Interviewer: The target is a bacterial PD-(D/E)XK nuclease domain-containing protein.

Target sequence: MPEMIQGGTQANYTGTVLEKFVASRLDERGYTYVPSVRFFAARALKQPIYTRRCEIGKNIYNLKQICDFVVYHPEKWPDNLIIECKWQQSGGSVDEKFPYLVLNINMKYETPTIILLDGAGFRRGAGAWLRQQAGNGNLKQVLDMSQFTTWVNKGNL

Starting nanobody: ELQLVESGGGLVQAGGSLTVSCAASGSISSLVYMGWSRQAPGKERELVAEIFRRGLIFYADTVKGRFTISRDNAKNTLYLQMNSLKPEDTAMYYCAAAKDNYDEGTLELYWGQGTQVTVSG

A model of the two together, with the target as the first chain:
């Protein structure tokens, strides 16, 4: 009955909160939201901008790849930065896709990428494994919300 | 549904000035995008100027330095001040806006019906 909808609905609410958290940090740092269809052309203005739910190319299956955030800064991120937001409550299955996510980022994103990881429901070891994958390719860091805040405060946005 | 109504078009001599306006039926302060496009007979519609949230502004190269986009959130109105007009600026001018549907991950696009600007001479 409502368990299927509630599970998906709860995941959507928490995911939306995480995305709004990222957007708020970008807004506070002077970034301007630009609709994704205008984002790449608007980089010509040489001002900090970001977009969300942006098509960035193809994944490893040659299907359309949409990422959560693309961020541009003329000095700090002139080749853009991708931020992916991942969240799991208990009983979820997002951690089953971590190996795919890492492979896909490193092979197809062609852009420095960070993962913002939140939630208490990941299988034992999955989060630790994911954090160990950072630093060797396009995937630069895996951060929780507190670590992301610190990272932003250090001037990385 | 947001409605956009352009006004202020007309006939003007080359070198002259004209301001076109776009009145919105609702608040524009939360819109992520507003802009002007134009279409001359037999040509494709082209972007003229746009304004994003926080006041970031883009102009097409053909109008830079001559046109100024602005908005008045209290009057829910977008403006395009056009100076040093040329015959090639003759076109139907259209207002556009985008509302971000964050929860559905989509943009809702709205267009006005246009106002004609004709530059003679």
């Amino acid at each position: 009955m409502p368990e299927m909808i509630q599970g998906g609905t709860q995941a959507n609410y928490t995911g939306t909160v995480l995305e709004k958290f990222v957007a708020s940090r970008l807004d506070e740092r002077g970034y301007t939201y630009v609709p994704s269809v205008r984002f790449f052309a608007a980089r010509a203005l040489k001002q900090p901008i970001y977009t969300r739910r942006c098509e960035i190319g193809k994944n490893i299956y040659n299907l359309k790849q949409i990422c959560d955030f693309v961020v541009y800064h003329p000095e700090k991120w002139p080749d853009n930065l991708i931020i992916e937001c991942k969240w799991q409550q208990s009983g979820g299955s997002v951690d089953e896709k971590f190996p795919y996510l890492v492979l896909n980022i490193n092979m197809k994103y062609e852009t420095p990428t960070i993962i913002l990881l939140d939630g208490a429901g990941f299988r034992r070891g999955a989060g630790a494994w994911l954090r160990q994958q950072a630093g060797n390719g396009n995937l630069k860091q895996v951060l929780d919300m507190s670590q992301f805040t610190t990272w932003v405060n250090k001037g990385n946005l | 549904e947001l409605q956009l109504v352009e006004s202020g078009g007309g006939l003007v001599q080359a070198g002259g000035s004209l301001t076109v306006s776009c009145a919105a039926s609702g608040s524009i302060s939360s819109l992520v995008y507003m802009g002007w496009s134009r279409q001359a007979p037999g040509k494709e519609r082209e972007l003229v100027a746009e304004i994003f949230r926080r006041g970031l502004i883009f102009y097409a190269d053909t109008v830079k330095g001559r046109f100024t986009i602005s908005r008045d959130n209290a009057k829910n109105t977008l403006y395009l001040q056009m100076n040093s007009l040329k015959p090639e600026d003759t076109a139907m001018y259209y207002c556009a806006a985008a509302k971000d549907n964050y929860d559905e991950g989509t943009l809702e696009l709205y267009w006005g019906q246009g106002t004609q600007v004709t530059v003679s001479g």

Designer: All structures and binding effects here are computed predictions, with no experimental measurements behind them.

Interviewer: Numbering sequentially along each chain, the first binder mutant has V to T at position 32 in CDR1 and L to M at position 56 in CDR2. What happens?

Designer: The valine rests against target Y33, and the leucine against target L45 and Q47. Predicted affinity is far lower, so the starting design remains the template, our best so far. The model cannot place this mutant reliably, and either replacement could be responsible.

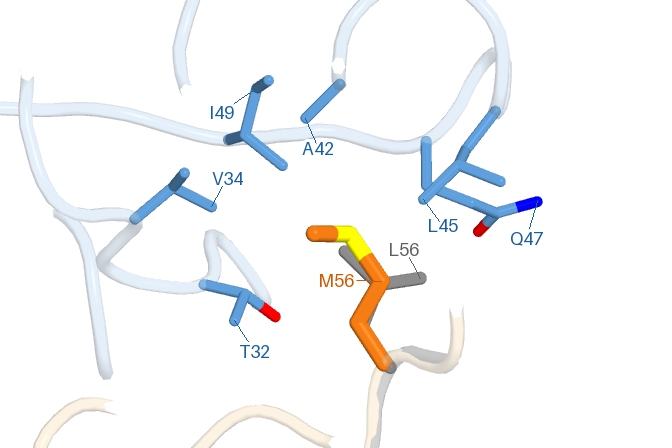
L to M at position 56, overlaid on the template pose near target L45 and Q47, with the old side chain gray, the new one orange and target residues blue. Only one of the repeated predictions is pictured each time, with dashes for its possible hydrogen bonds; the text follows the consensus of the predictions, so the two can differ.

Interviewer: What about F to H at position 52 in CDR2, with D to W at position 100 in CDR3?

Designer: Binder F52 lies against target V34, P35 and R38, while binder D100 forms a salt bridge with target R52. The pair is expected to hurt badly. No dependable pose emerges, perhaps because a hydrophobic contact and a charge pair are disturbed together.

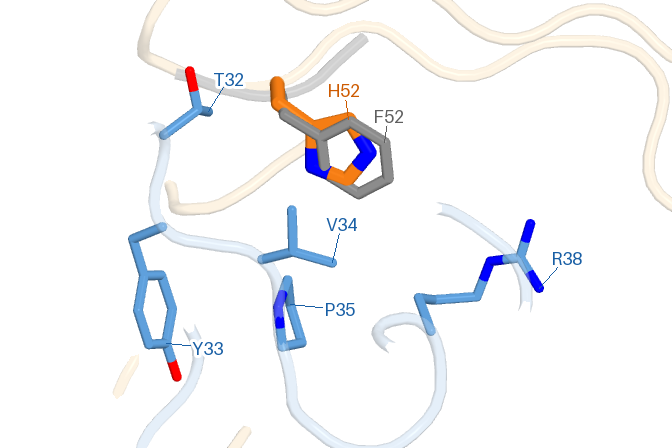
F to H at position 52, overlaid near target V34, P35 and R38.

Interviewer: And E to W at position 50 in CDR2, with D to I at position 100?

Designer: These acids pair with target R38 and R52, respectively. By the model, the mutant is much less likely to bind. Its placement is uncertain, but neither uncharged side chain could preserve a salt bridge.

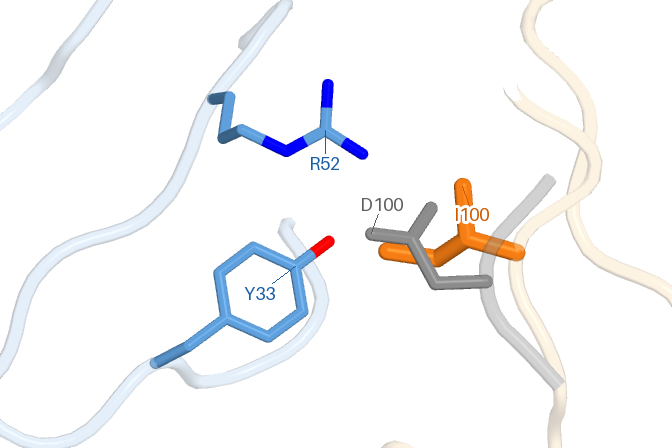
D to I at position 100, overlaid near target Y33 and R52.

Interviewer: How does D to N at position 100 fare with Y to F at position 102?

Designer: Beside the aspartate's bridge, binder Y102 touches target K20 and R52. Predicted affinity is much lower, with no trustworthy pose. Asparagine keeps roughly the aspartate's shape without its charge, a possible cause, though this pair alone cannot settle that.

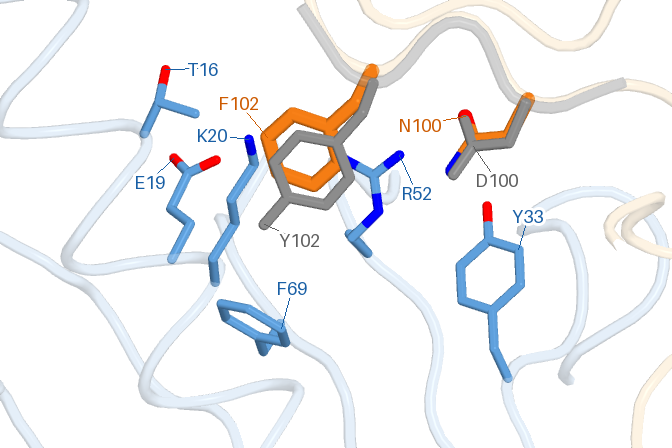
D to N at position 100 and Y to F at position 102, overlaid near target K20 and R52.

Interviewer: Suppose we take I to W at position 57 in CDR2 and Y to H at position 102?

Designer: The isoleucine only grazes target L45, while the tyrosine meets target K20 and R52. This is expected to hurt greatly, and the complex is unresolved. Extra bulk at 57 or a smaller, more polar ring at 102 might be responsible.

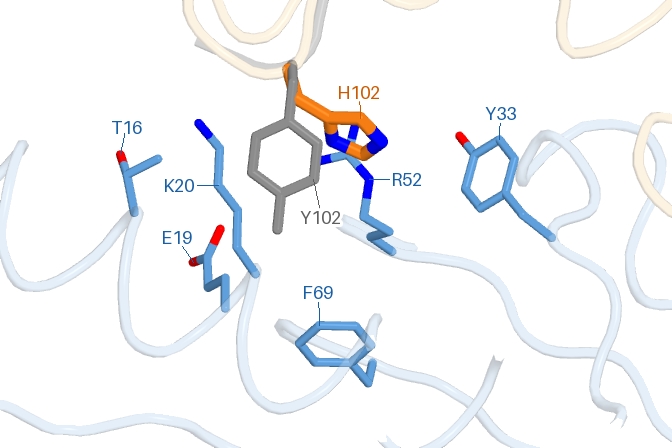
Y to H at position 102, overlaid near target K20 and R52.

Interviewer: What comes of R to H at position 53 and I to L at position 57, both in CDR2?

Designer: The old residues just brush target T32 and L45, respectively. Predicted affinity is higher, and this becomes the template. Histidine lightly touches target T32 and Y33, leucine still skims target L45, and binder F52 gains contact with target A42. The loop may settle better, but neither replacement can be credited alone.

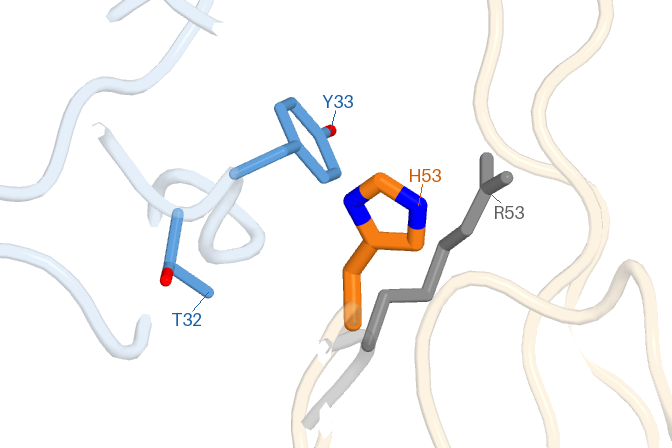
R to H at position 53, beside target T32 and Y33.

Interviewer: What does Y to K at position 102 do?

Designer: In this template, the tyrosine contacts target K20 and R52, and its backbone hydrogen-bonds to target T16. The replacement is expected to hurt. Lysine retains only the contact with target K20, and its positive charge probably suits that basic neighborhood poorly.

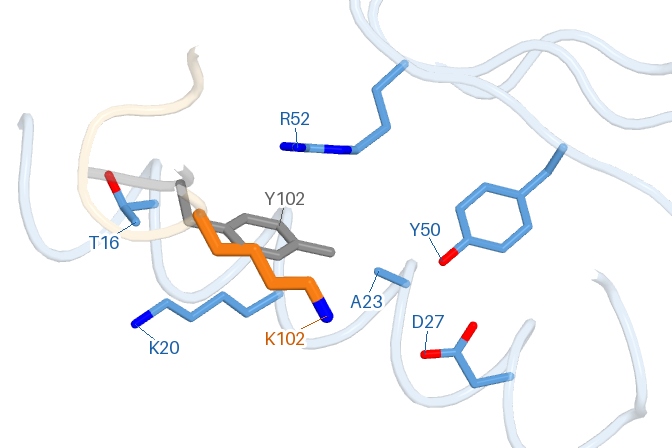
Y to K at position 102, with target T16, K20 and R52.

Interviewer: And Y to F at position 102 by itself?

Designer: Starting from those same tyrosine contacts, the mutant is more likely to bind, by the model, and becomes the template. Phenylalanine nestles against target T16, E19, K20 and A23 on a helix, plus target R52. Losing the hydroxyl may let the ring fit more closely. This also points to D to N at position 100 as the trouble in the earlier pair.

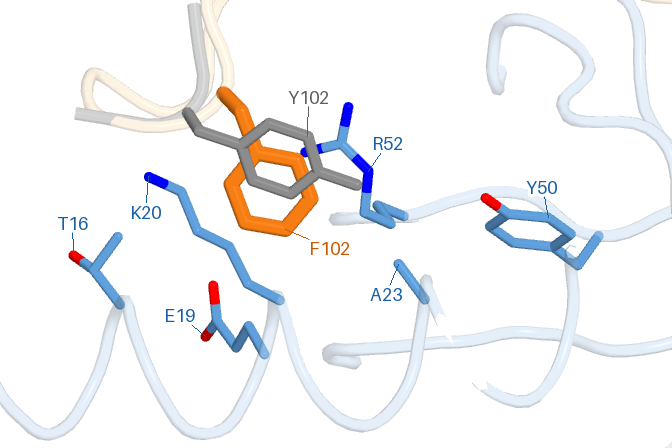
Y to F at position 102, among target T16, E19, K20, A23 and R52.

Interviewer: How about F to Y at position 102 with D to L at position 103?

Designer: The ring lies along that helix, and binder D103 forms a salt bridge with target K20. Predicted affinity is lower. Tyrosine reaches only target K20 and R52, and leucine makes no lasting contact, so both losses may contribute.

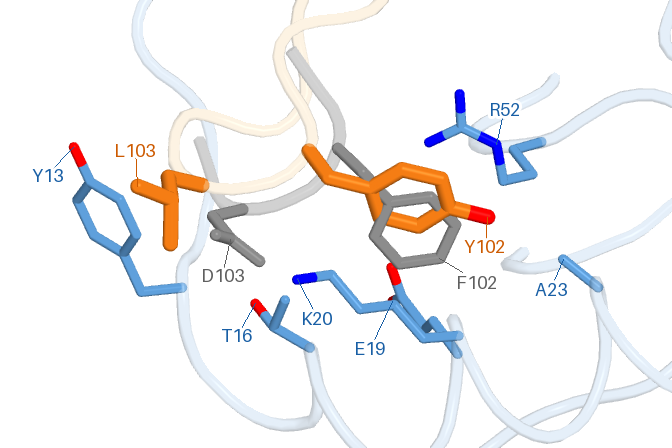
F to Y at position 102 and D to L at position 103, overlaid near target K20 and R52.

Interviewer: What follows from Y to F at position 33 in CDR1 and L to D at position 56?

Designer: Binder Y33 leans on target P35, and binder L56 on target T32, L45 and Q47. The model makes this mutant far less likely to bind. It adopts a different pose, with phenylalanine against target F21 and aspartate hydrogen-bonded to target S146, near the like-charged target D144. The leucine's original patch may tolerate charge poorly.

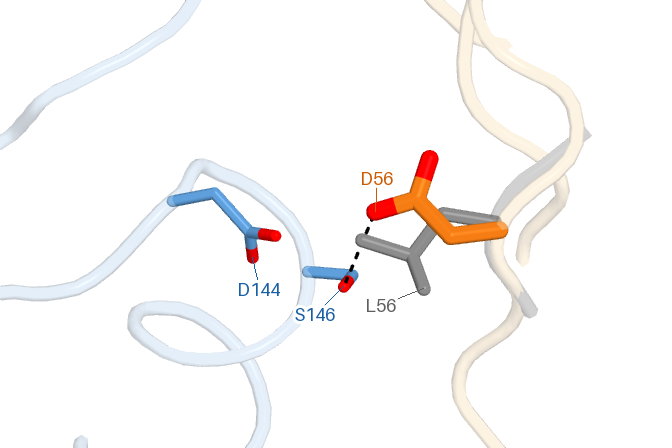
L to D at position 56, with the old binder overlaid on the new pose near target D144 and S146.

Interviewer: And F to Y at position 102 with D to S at position 103?

Designer: Again the old residues supply the helix packing and the bridge to target K20. The combination is expected to hurt. Tyrosine touches target K20 and hydrogen-bonds to target R52, while serine finds no steady partner. That new bond apparently cannot cover the losses.

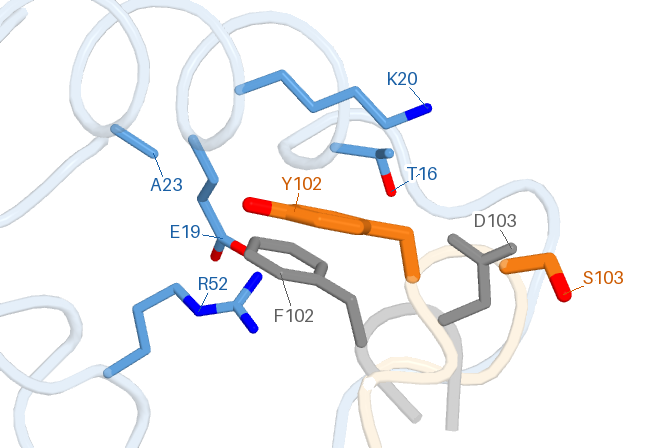
F to Y at position 102 and D to S at position 103, beside target K20 and R52.

Interviewer: What of E to R at position 50 and L to N at position 56?

Designer: The glutamate pairs with target R38, and the leucine covers target T32, L45 and Q47. Predicted affinity is far lower, and no reliable arrangement appears. Repulsion between arginines and lost hydrophobic packing are both plausible causes.

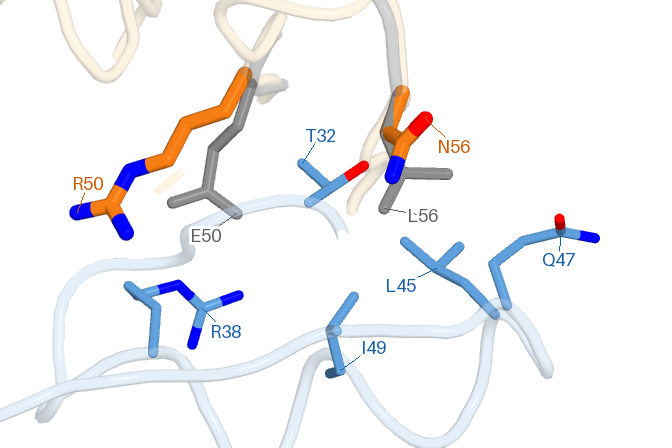
E to R at position 50 and L to N at position 56, overlaid near target R38, L45 and Q47.

Interviewer: Take V to L at position 32 and R to G at position 54. What changes?

Designer: The valine touches target Y33, while the CDR2 arginine lies across target G30 and T32. Binding is much less likely, by the model. The pose is uncertain, though leucine might crowd its site and glycine might loosen the loop.

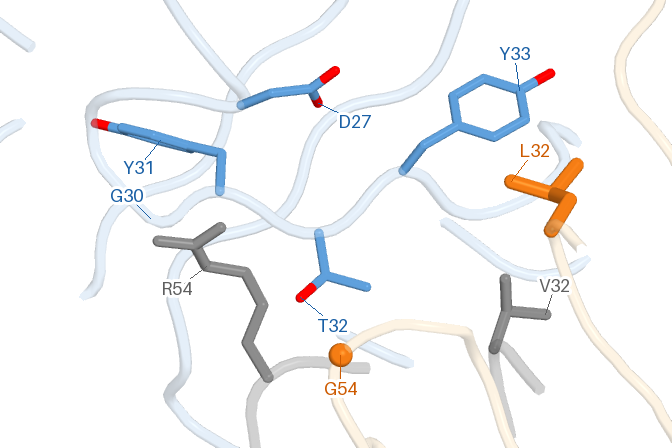
V to L at position 32 and R to G at position 54, with target G30, T32 and Y33.

Interviewer: What about H to R at position 53 with F to L at position 58 in CDR2?

Designer: The histidine grazes target T32 and Y33, and the phenylalanine rests on target L45. These replacements are expected to help, and both enter the template. The pose shifts, with leucine meeting target A41 and L45 while the restored arginine only brushes target T32. Binder L47, in the framework, reaches target R38, and binder R54 gains hydrogen bonds to target T32 and the target Y31 backbone. The smaller leucine may allow closer seating, but its effect is not isolated.

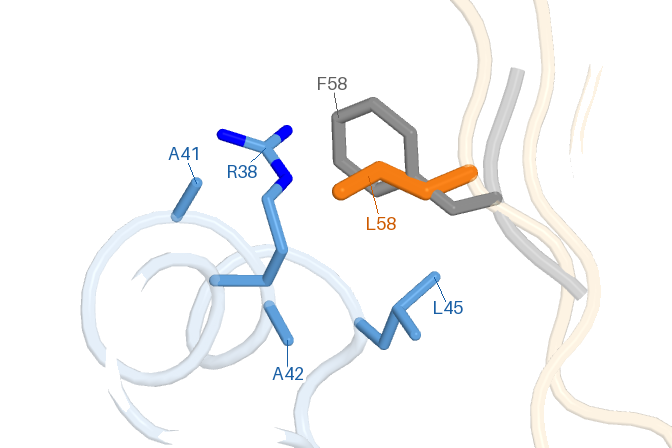
F to L at position 58, near target A41 and L45.

Interviewer: How do Y to R at position 33 and F to L at position 102 fare?

Designer: The tyrosine covers target P35, and the phenylalanine meets target R52 and the helix around target K20. Predicted affinity is much lower. There is no convincing pose to inspect, but either site may need a flat ring.

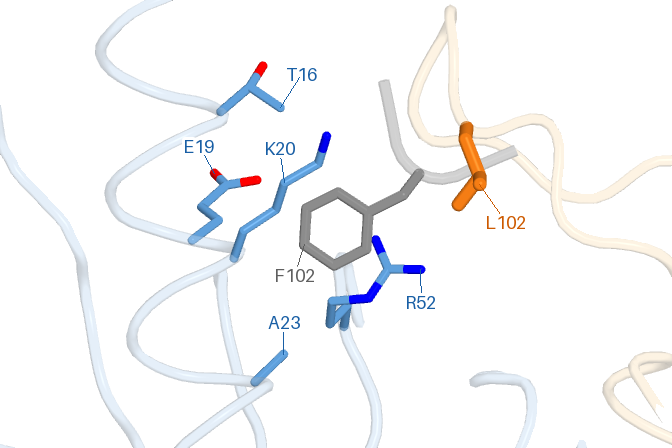
F to L at position 102, overlaid near target K20, A23 and R52.

Interviewer: And R to G at position 54 with G to A at position 105 in CDR3?

Designer: Binder R54 hydrogen-bonds to target T32 and the backbones of target D27 and Y31, whereas binder G105 scarcely reaches target R53. The pair is expected to hurt severely. Position 54 loses steady contact, and the alanine remains peripheral. As the pose shifts, binder F52 trades target P35 and R38 for target A42 and L45, suggesting that binder R54 anchors the loop.

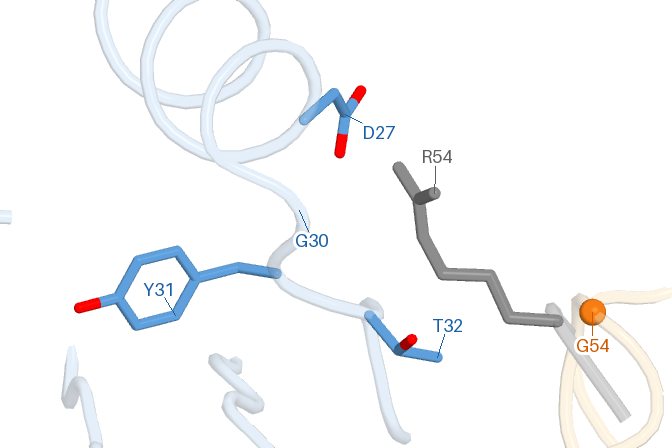
R to G at position 54, beside target D27, G30, Y31 and T32.

Interviewer: What happens with R to L at position 53 and D to S at position 100?

Designer: The arginine skims target T32, and the aspartate bridges to target R52. By the model, this mutant is far less likely to bind. It has no settled placement, as with every other mutant lacking that aspartate.

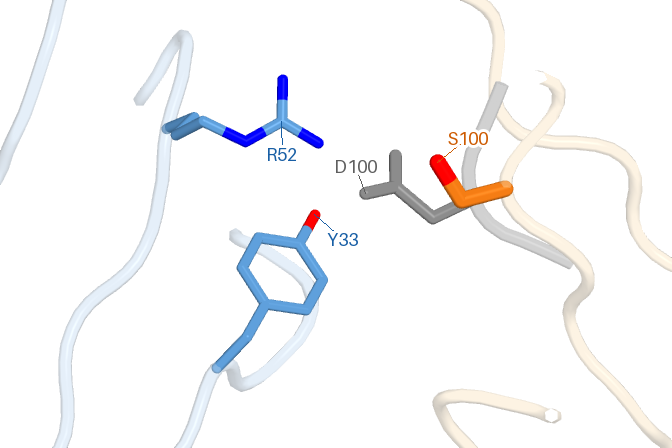
D to S at position 100, overlaid near target Y33 and R52.

Interviewer: What does A to L at position 98 in CDR3 do?

Designer: The alanine has no consistent target contact. Predicted affinity is far lower with leucine. It reaches target P35, but the pose moves and binder L58 loses target A41. The added bulk may push the binder out of position.

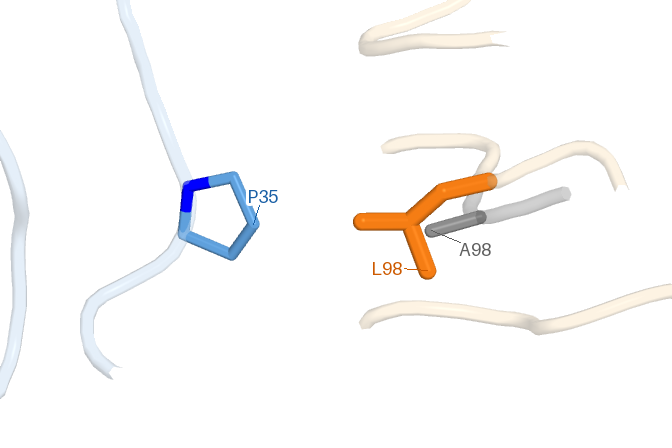
A to L at position 98, next to target P35.

Interviewer: Which design ranks best overall?

Designer: It carries I to L at position 57, F to L at position 58 and Y to F at position 102, with position 53 back at arginine. Its predicted affinity is far higher than the starting design's, and its interface is confidently modelled.

Final sequence: ELQLVESGGGLVQAGGSLTVSCAASGSISSLVYMGWSRQAPGKERELVAEIFRRGLLLYADTVKGRFTISRDNAKNTLYLQMNSLKPEDTAMYYCAAAKDNFDEGTLELYWGQGTQVTVSG

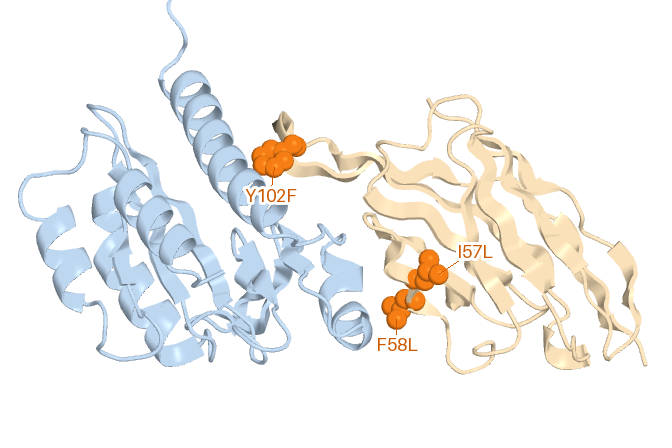
The whole final complex, with the target pale blue, the binder pale orange and side chains that differ from the start as orange spheres.

Interviewer: What does this target want from a binder?

Designer: The predictions favor acids at binder positions 50, 100 and 103, facing target R38, R52 and K20, with the strongest evidence for 100. They favor phenylalanine over tyrosine or lysine at 102, against the target helix, and a small residue at 98.

Mostly on the evidence of paired replacements, they also favor binder rings at 33 and 52 around target P35, valine at 32, a hydrogen-bonding arginine at 54, and leucines at 56 and 58 beside target L45. They argue against removing or reversing the binder's interface charges, putting polar side chains at 56, or adding bulk that gains one contact while displacing the binder.